# Editing a nanobody against a Chamaesiphon DUF4926 protein

The target is a DUF4926 domain-containing protein from an unclassified Chamaesiphon.

Target sequence: MKNPELFDVIELLIDLPAHSLCAGDRGAICEEYGNSQYEVEFTNSDGESIALVALSIDSFVIVWRSASKTWVPIAEKIQAILSALPEDNLSKVFEFARSVHNERISA

Starting nanobody (both chains numbered sequentially): QVQLVESGGGLVQAGGSLRLSCAASGFTFNTLLVWWYRQAPGKEREWVAAILFASGKTWYADSVKGRFTISRDNAKNTVYLQMNSLKPEDTAVYYCNVLAMDGSTDGEDYWGQGTQVTVSA

Backbone model:
């Protein structure tokens, strides 16, 4: 996966209760610190700043790339998450994916 | 329905100043990021300045740093580009671009129609 860049939009993979943020919340990269650390501004639905948080690359996935002005396809986001998971977690994901596939056919 | 309307372009002599406006119309919307881009004839559109809507943090391309200032007026749903010490190289159509995040599915980015800036030697 390409490295995060300034103005990319990210989605959290973890909860951050100290900042009233949850996994799935989105923000924009506003500073690159090096050592895989980024400052991200999170906003509410009214566009108001909720938090400016320094985050490790491991705690988020890129959802929109500023350079190309494109949304990241869901399959690519999933691949990015999976690439960092240990084997035991990958097995759980495979079982869930098989279950979802089976239900789609039944539906 | 969101519309972005740029204004404030025109003809100016080198060393002069112009202030561009980008006004949202139709309704008030949440904005995450606002950019100014420009495109000279026969060239690719290039980024000029950016502002994070909530914090007001700003960034500039090296070619305009120190000469251009991006700012916002949230009450008017308007973003400005103050352009000072203009050079003939600044001649281009200037566009505003907005990324809005409304918390639903994927948001949209919006572009204005552009405003012409011409800087004579």
């Amino acid at each position: 996966m390409k490295n995060p860049e300034l103005f990319d939009v990210i989605e959290l993979l973890i909860d951050l209760p100290a900042h009233s943020l949850c996994a799935g919340d989105r923000g924009a990269i506003c500073e690159e610190y090096g050592n895989s650390q980024y400052e991200v501004e999170f906003t509410n639905s009214d566009g108001e700043s909720i938090a400016l948080v320094a985050l490790s690359i491991d705690s988020f996935v890129i959802v929109w790339r500023s350079a190309s002005k494109t949304w990241v396809p869901i399959a690519e986001k999933i691949q990015a998450i999976l690439s960092a998971l240990p084997e035991d977690n990958l097995s759980k994901v495979f079982e869930f994916a098989r279950s979802v596939h089976n239900e789609r056919i039944s539906a | 329905q969101v519309q972005l309307v740029e204004s404030g372009g025109g003809l100016v002599q080198a060393g002069g100043s112009l202030r561009l406006s980008c006004a949202a119309s139709g309704f008030t919307f949440n904005t995450l990021l606002v950019w100014w881009y420009r495109q000279a004839p026969g060239k690719e559109r290039e980024w000029v300045a950016a502002i994070l809507f909530a914090s007001g943090k700003t960034w500039y391309a090296d070619s305009v740093k120190g000469r251009f200032t991006i700012s916002r007026d949230n009450a008017k749903n308007t973003v400005y580009l103050q352009m000072n010490s203009l050079k003939p190289e600044d001649t281009a159509v200037y566009y505003c671009n907005v990324l809005a995040m409304d918390g639903s599915t994927d948001g949209e980015d919006y572009w204005g129609q552009g405003t012409q800036v011409t800087v004579s030697a």

Every structure and binding verdict here comes from computation, not experiment.

## 1. L99I

Leu99, in the binder's CDR3, rests against target Trp64. Is L99I predicted to let the binder engage the target more strongly?

No, less strongly. Isoleucine reaches target Trp64 and Trp71, but the pose shifts: binder Tyr37 loses target Lys69, and binder Trp35 leaves target Phe7. Branching near the backbone may fit poorly here, costing more than the new contacts repay.

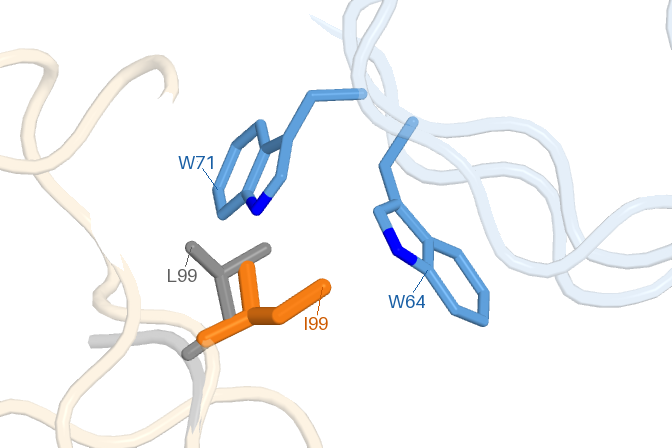
L99I beside target Trp64 and Trp71, with the old binder overlaid on the new pose (old side chain gray, new orange, target blue). Each close-up shows one of several predicted models, with close polar atoms joined by dashes; the text goes by what most predictions agree on, which may be fewer bonds.

## 2. F53Y+G107L

Phe53 in CDR2 has no steady target contact, while Gly107 in CDR3 hydrogen-bonds through its backbone to target Trp71. Should we expect F53Y+G107L to boost binding?

Yes, a boost is predicted, and both edits enter the parent sequence. Tyr53 still makes no lasting contact, but Leu107 settles against target Val9, Trp64 and Trp71. Covering this hydrophobic patch is the likeliest benefit, though the edits are not separated.

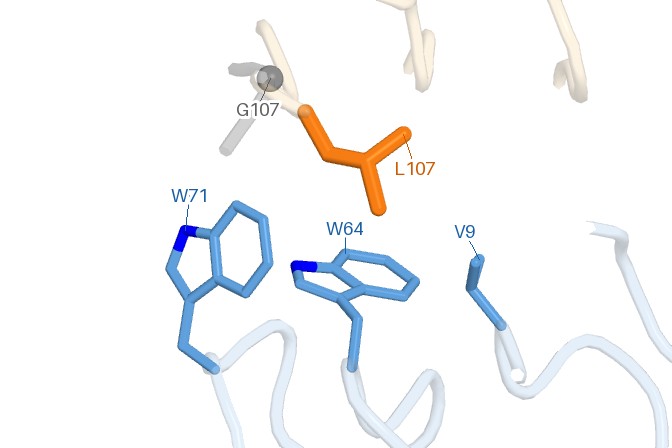
G107L with target Val9, Trp64 and Trp71.

## 3. S55P+K57H

In CDR2, Ser55 hydrogen-bonds to target Glu41, and Lys57 forms a salt bridge with target Glu31. Is S55P+K57H a predicted gain or loss for binding?

Seemingly a large loss. Both interactions vanish, leaving His57 against target Leu52. Proline cannot donate a hydrogen bond and histidine is mostly uncharged, so either may suit this acidic surface badly.

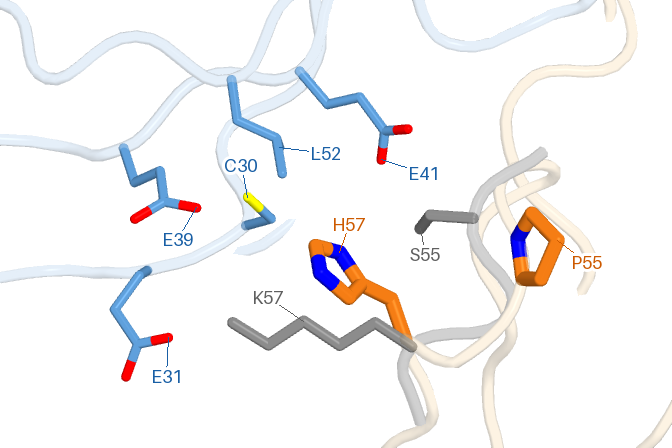
S55P+K57H near target Glu31, Glu41 and Leu52.

## 4. T31I+L33I

In CDR1, Thr31 has no steady target contact, and Leu33 lies against target Phe7. Would T31I+L33I tighten or loosen the modelled grip?

Tighten it, and both edits are kept. Ile33 still meets target Phe7, and Ile31 has no lasting partner, so the contacts do not explain the gain or show which edit supplies it.

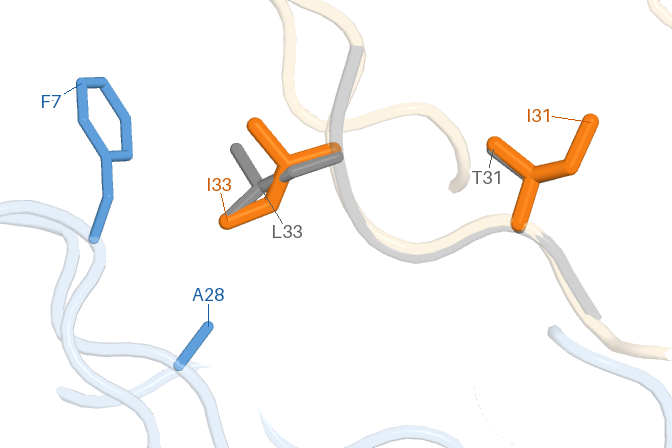
T31I+L33I, shown with target Phe7 and Ala28.

## 5. I33F+S55D

Binder Ile33 touches target Phe7, and Ser55 bonds to target Glu41. Is I33F+S55D predicted to improve on the parent sequence?

No, they are roughly equal, so the parent stays. Phe33 adds contact with target Ala28. Asp55 bonds to Glu41 through the backbone but brings a like charge close. Extra packing and repulsion may cancel.

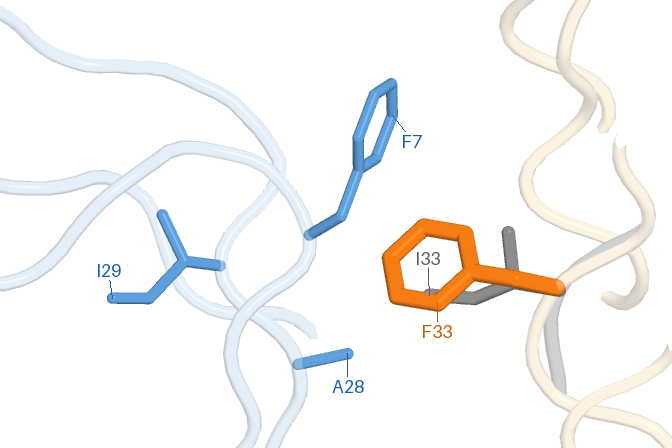
I33F with target Phe7, Ala28 and Ile29.

## 6. L52N+L99W

Leu52 in CDR2 contacts target Cys30 and Glu41, while Leu99 meets target Trp64. Is L52N+L99W expected to engage the target more strongly?

No, far less strongly. The mutant cannot be placed reliably, so its contacts are unknown. Asparagine removes hydrophobic surface and tryptophan may crowd position 99; either could be responsible.

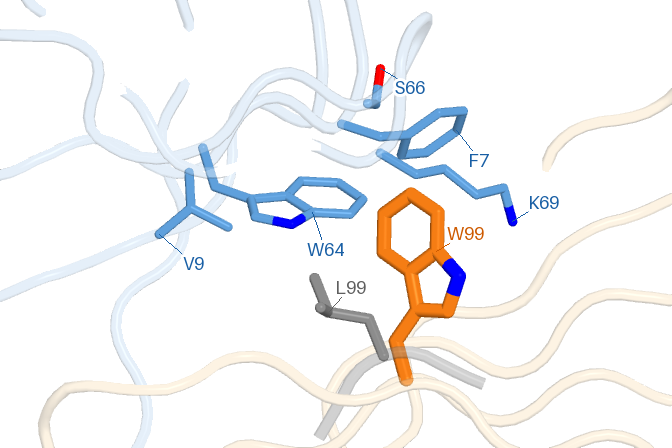
L99W near target Val9, Trp64 and Lys69.

## 7. I33Y+S55G

Binder Ile33 sits against target Phe7, and Ser55 offers its hydroxyl to target Glu41. Should we expect I33Y+S55G to boost binding?

No, expect a steep decline. Tyr33 touches target Phe7 and Ala28, as phenylalanine did, and Gly55 has only a backbone bond to Glu41. A poorly accommodated tyrosine hydroxyl, the missing serine hydroxyl or a floppier loop could each contribute.

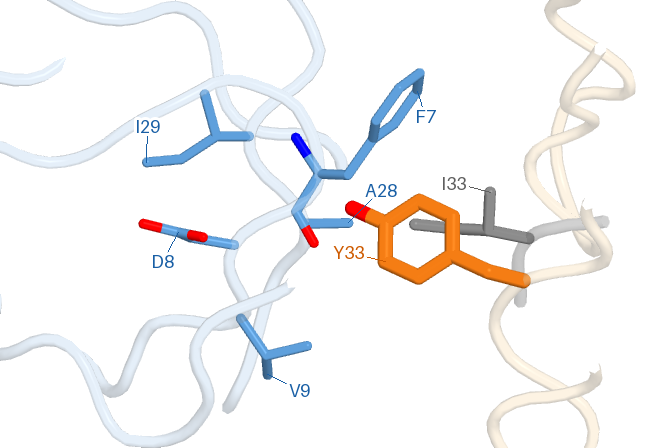
I33Y with target Phe7, Val9 and Ala28.

## 8. N97T+T105K

In CDR3, Asn97 hydrogen-bonds to target Lys69, and Thr105 makes a backbone bond to target Arg26. Is N97T+T105K a predicted gain or loss?

Seemingly a loss. Lys105 keeps the backbone bond and adds a salt bridge to target Asp25, but Thr97 only grazes Lys69. The lost hydrogen bond may outweigh an exposed salt bridge, or lysine itself may be unwelcome beside Arg26.

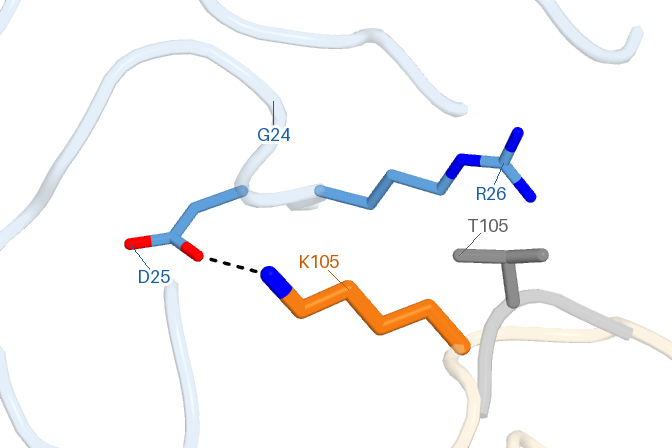
T105K with target Gly24, Asp25 and Arg26.

## 9. T105G

Binder Thr105 holds target Arg26 through a backbone hydrogen bond. Would T105G tighten or loosen the modelled grip?

Tighten it, and the edit joins the parent sequence. The same bond persists, so no new contact explains the gain. Glycine may let CDR3 adopt a less strained shape.

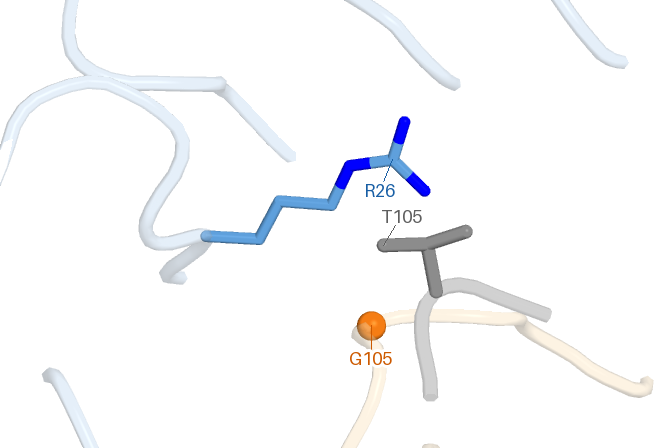
T105G beside target Arg26.

## 10. L32P+G105N

Leu32 in CDR1 leans on target Ala28, and Gly105 bonds to target Arg26. Is L32P+G105N predicted to improve on the parent sequence?

No, it is a long step backward. Asn105 retains the backbone bond, but Pro32 loses its partner and binder Asn30 leaves target Gly47. Proline may distort CDR1, although giving up Gly105 could also hurt.

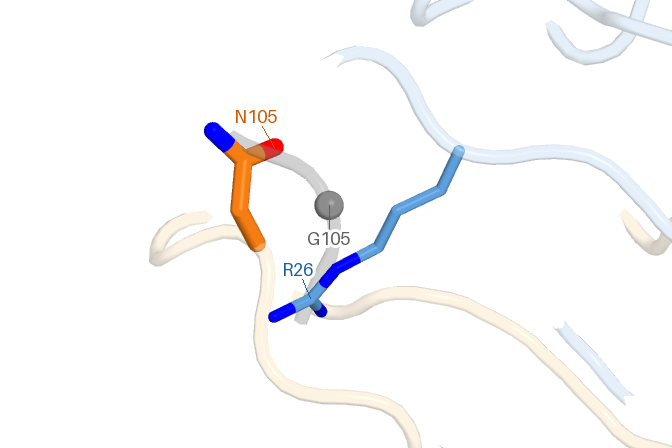
G105N beside target Arg26.

## 11. S55N+L99F

Binder Ser55 bonds to target Glu41 through both side chain and backbone, while Leu99 contacts target Trp64. Is S55N+L99F expected to engage the target more strongly?

No, far less strongly, and no trustworthy pose emerges. Both mutants with an aromatic residue at 99 behave this way, which suggests crowding, but each carries a second edit that could be the cause.

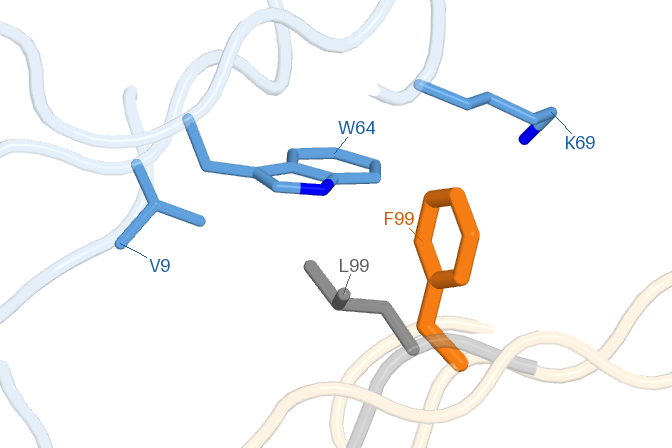
L99F near target Val9, Trp64 and Lys69.

## 12. W59M

Trp59 in CDR2 covers target Leu6, Phe7 and Cys30. Should we expect W59M to boost binding?

No, expect little change, and tryptophan stays. Met59 keeps Leu6 and Phe7 but not Cys30, while binder Trp35 picks up target Ser66. Methionine's flexible chain may mold to the patch well enough to replace the ring.

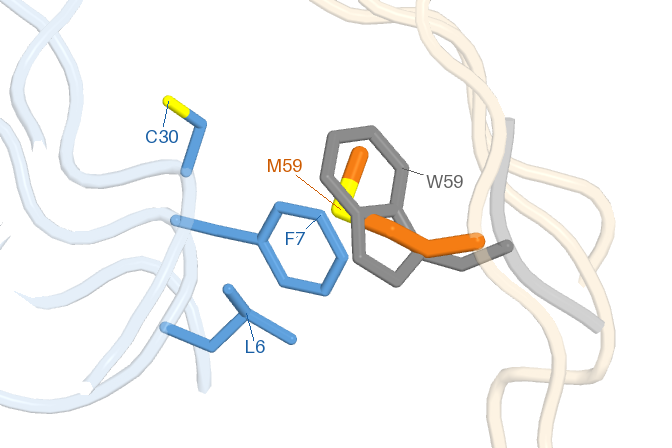
W59M with target Leu6, Phe7 and Cys30.

## 13. M101W+L107E

In CDR3, Met101 just brushes target Arg26 and Thr43, while Leu107 lies on target Val9, Trp64 and Trp71. Is M101W+L107E a predicted gain or loss?

Seemingly a loss. Trp101 reaches target Ser45. Glu107 forms a salt bridge with Arg26 and keeps Trp71, but abandons Val9 and Trp64. Uncovering that hydrophobic patch probably costs more than the charge pair earns, though Trp101 may share the blame.

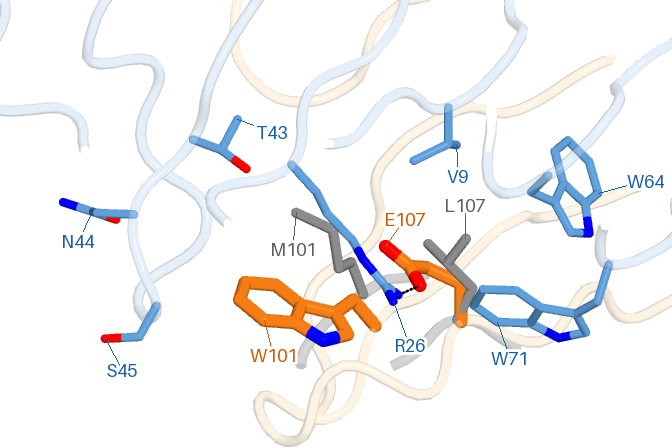
M101W+L107E near target Val9, Arg26, Ser45, Trp64 and Trp71.

## 14. A54G

Ala54 in CDR2 nestles against target Ser49. Would A54G tighten or loosen the modelled grip?

Loosen it. Gly54 only skims target Glu41, Gly47 and Ser49, although binder Asn30 gains contact with target Asp46. Alanine's methyl group probably fills a small space and steadies the loop.

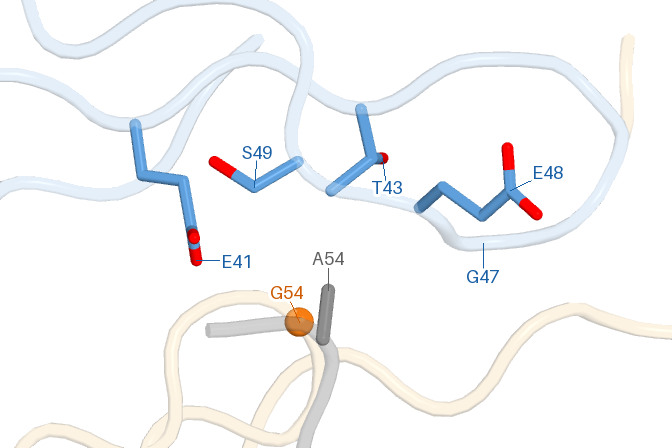
A54G with target Glu41, Gly47 and Ser49.

## 15. L99M

Binder Leu99 presses against target Trp64. Is L99M predicted to improve on the parent sequence?

No, it is a step backward. Met99 still meets Trp64, and binder Trp111 gains target Lys69, so the contacts leave the decline unexplained. With isoleucine also faring worse, leucine's particular shape seems to matter.

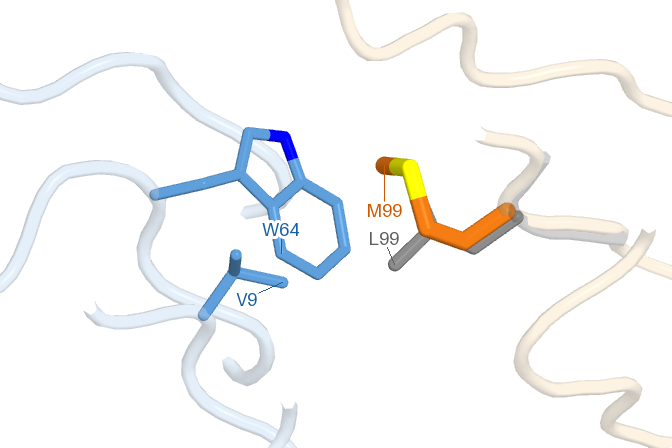
L99M with target Val9 and Trp64.

## 16. L107V

Binder Leu107 spans target Val9, Trp64 and Trp71. Is L107V expected to engage the target more strongly?

No, about as strongly, so leucine remains. Val107 touches the same residues, and binder Asp106 forms a salt bridge with target Arg26. This patch seems to need hydrophobic cover more than an exact side-chain length.

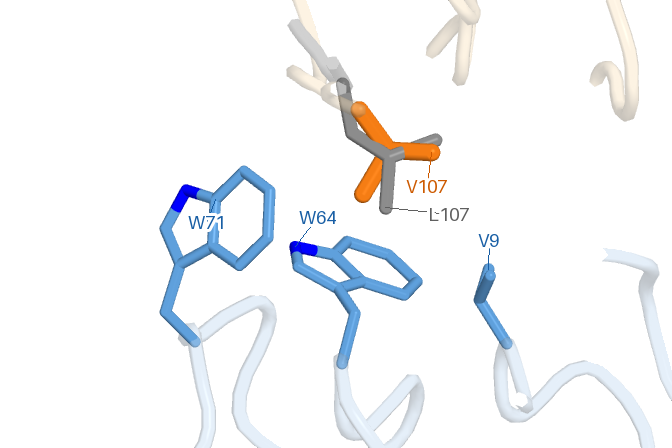
L107V with target Val9, Trp64 and Trp71.

## 17. N30I+A54G

Asn30 in CDR1 hydrogen-bonds to the backbone of target Ser45 and touches target Gly47, while Ala54 meets target Ser49. Should we expect N30I+A54G to boost binding?

No, expect no real change, and neither edit is kept. Ile30 trades the hydrogen bond for packing against target Asp46 and Gly47, while Gly54 again makes only glancing contacts. Since A54G alone scores worse, N30I appears to compensate.

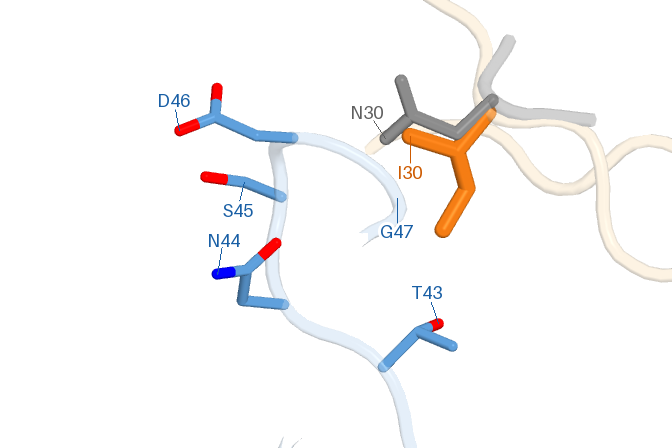
N30I beside target Ser45, Asp46 and Gly47.

## 18. W59L

Binder Trp59 lies across target Leu6, Phe7 and Cys30. Is W59L a predicted gain or loss?

Seemingly a large loss. Leu59 keeps Leu6 and Phe7 and loses Cys30, just as the tolerated methionine does, so that contact cannot be the whole explanation. Here binder Tyr37 also loses its hydrogen bond to target Lys69. Shorter, branched leucine may force the interface to resettle less favorably.

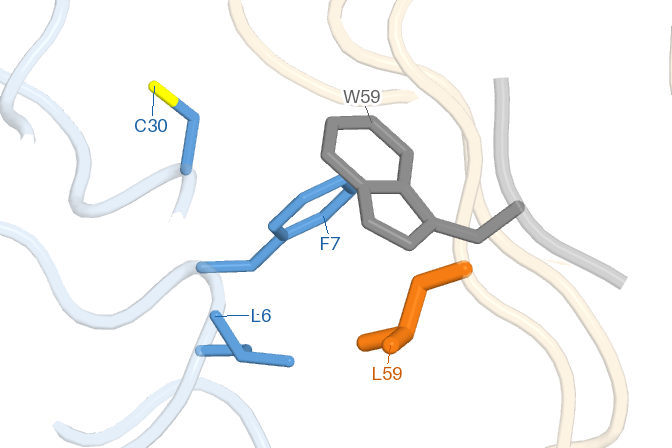
W59L with target Leu6, Phe7 and Cys30.

## What the predictions favor

The best design is mutant 9, which carries T31I+L33I+F53Y+T105G+G107L and is predicted to bind far better than the starting nanobody, with a confidently modelled interface.

Final sequence: QVQLVESGGGLVQAGGSLRLSCAASGFTFNILIVWWYRQAPGKEREWVAAILYASGKTWYADSVKGRFTISRDNAKNTVYLQMNSLKPEDTAVYYCNVLAMDGSGDLEDYWGQGTQVTVSA

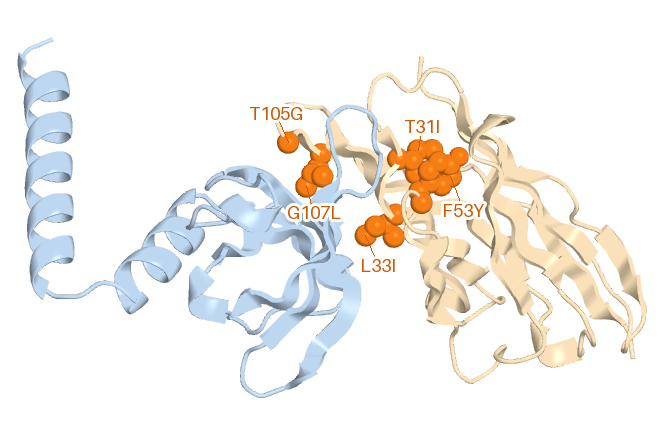
The final complex, with the target pale blue, the binder pale orange and the changed side chains as orange spheres.

The predictions favor hydrophobic cover over two neighboring target patches. Binder Ile33, Trp35, Ala50 and Trp59 surround target Phe7, with methionine an acceptable substitute at 59. Binder Leu99 and Leu107 cover target Trp64, the latter also reaching Val9 and Trp71. Valine serves equally at 107, whereas every replacement tried at 99 does worse.

Polar anchors complete the interface: binder Tyr37 and Asn97 hold target Lys69, Ser55 holds target Glu41, and Lys57 pairs with target Glu31. Small residues suit the binder's loops, with glycine at 105 and alanine at 54.

The predictions argue against leucine at binder position 59 and isoleucine or methionine at 99. Less certainly, because they come only in paired edits, they disfavor aromatics at 99, glutamate at 107, tyrosine at 33, proline at 32 or 55, and trading an established polar anchor for a new contact elsewhere.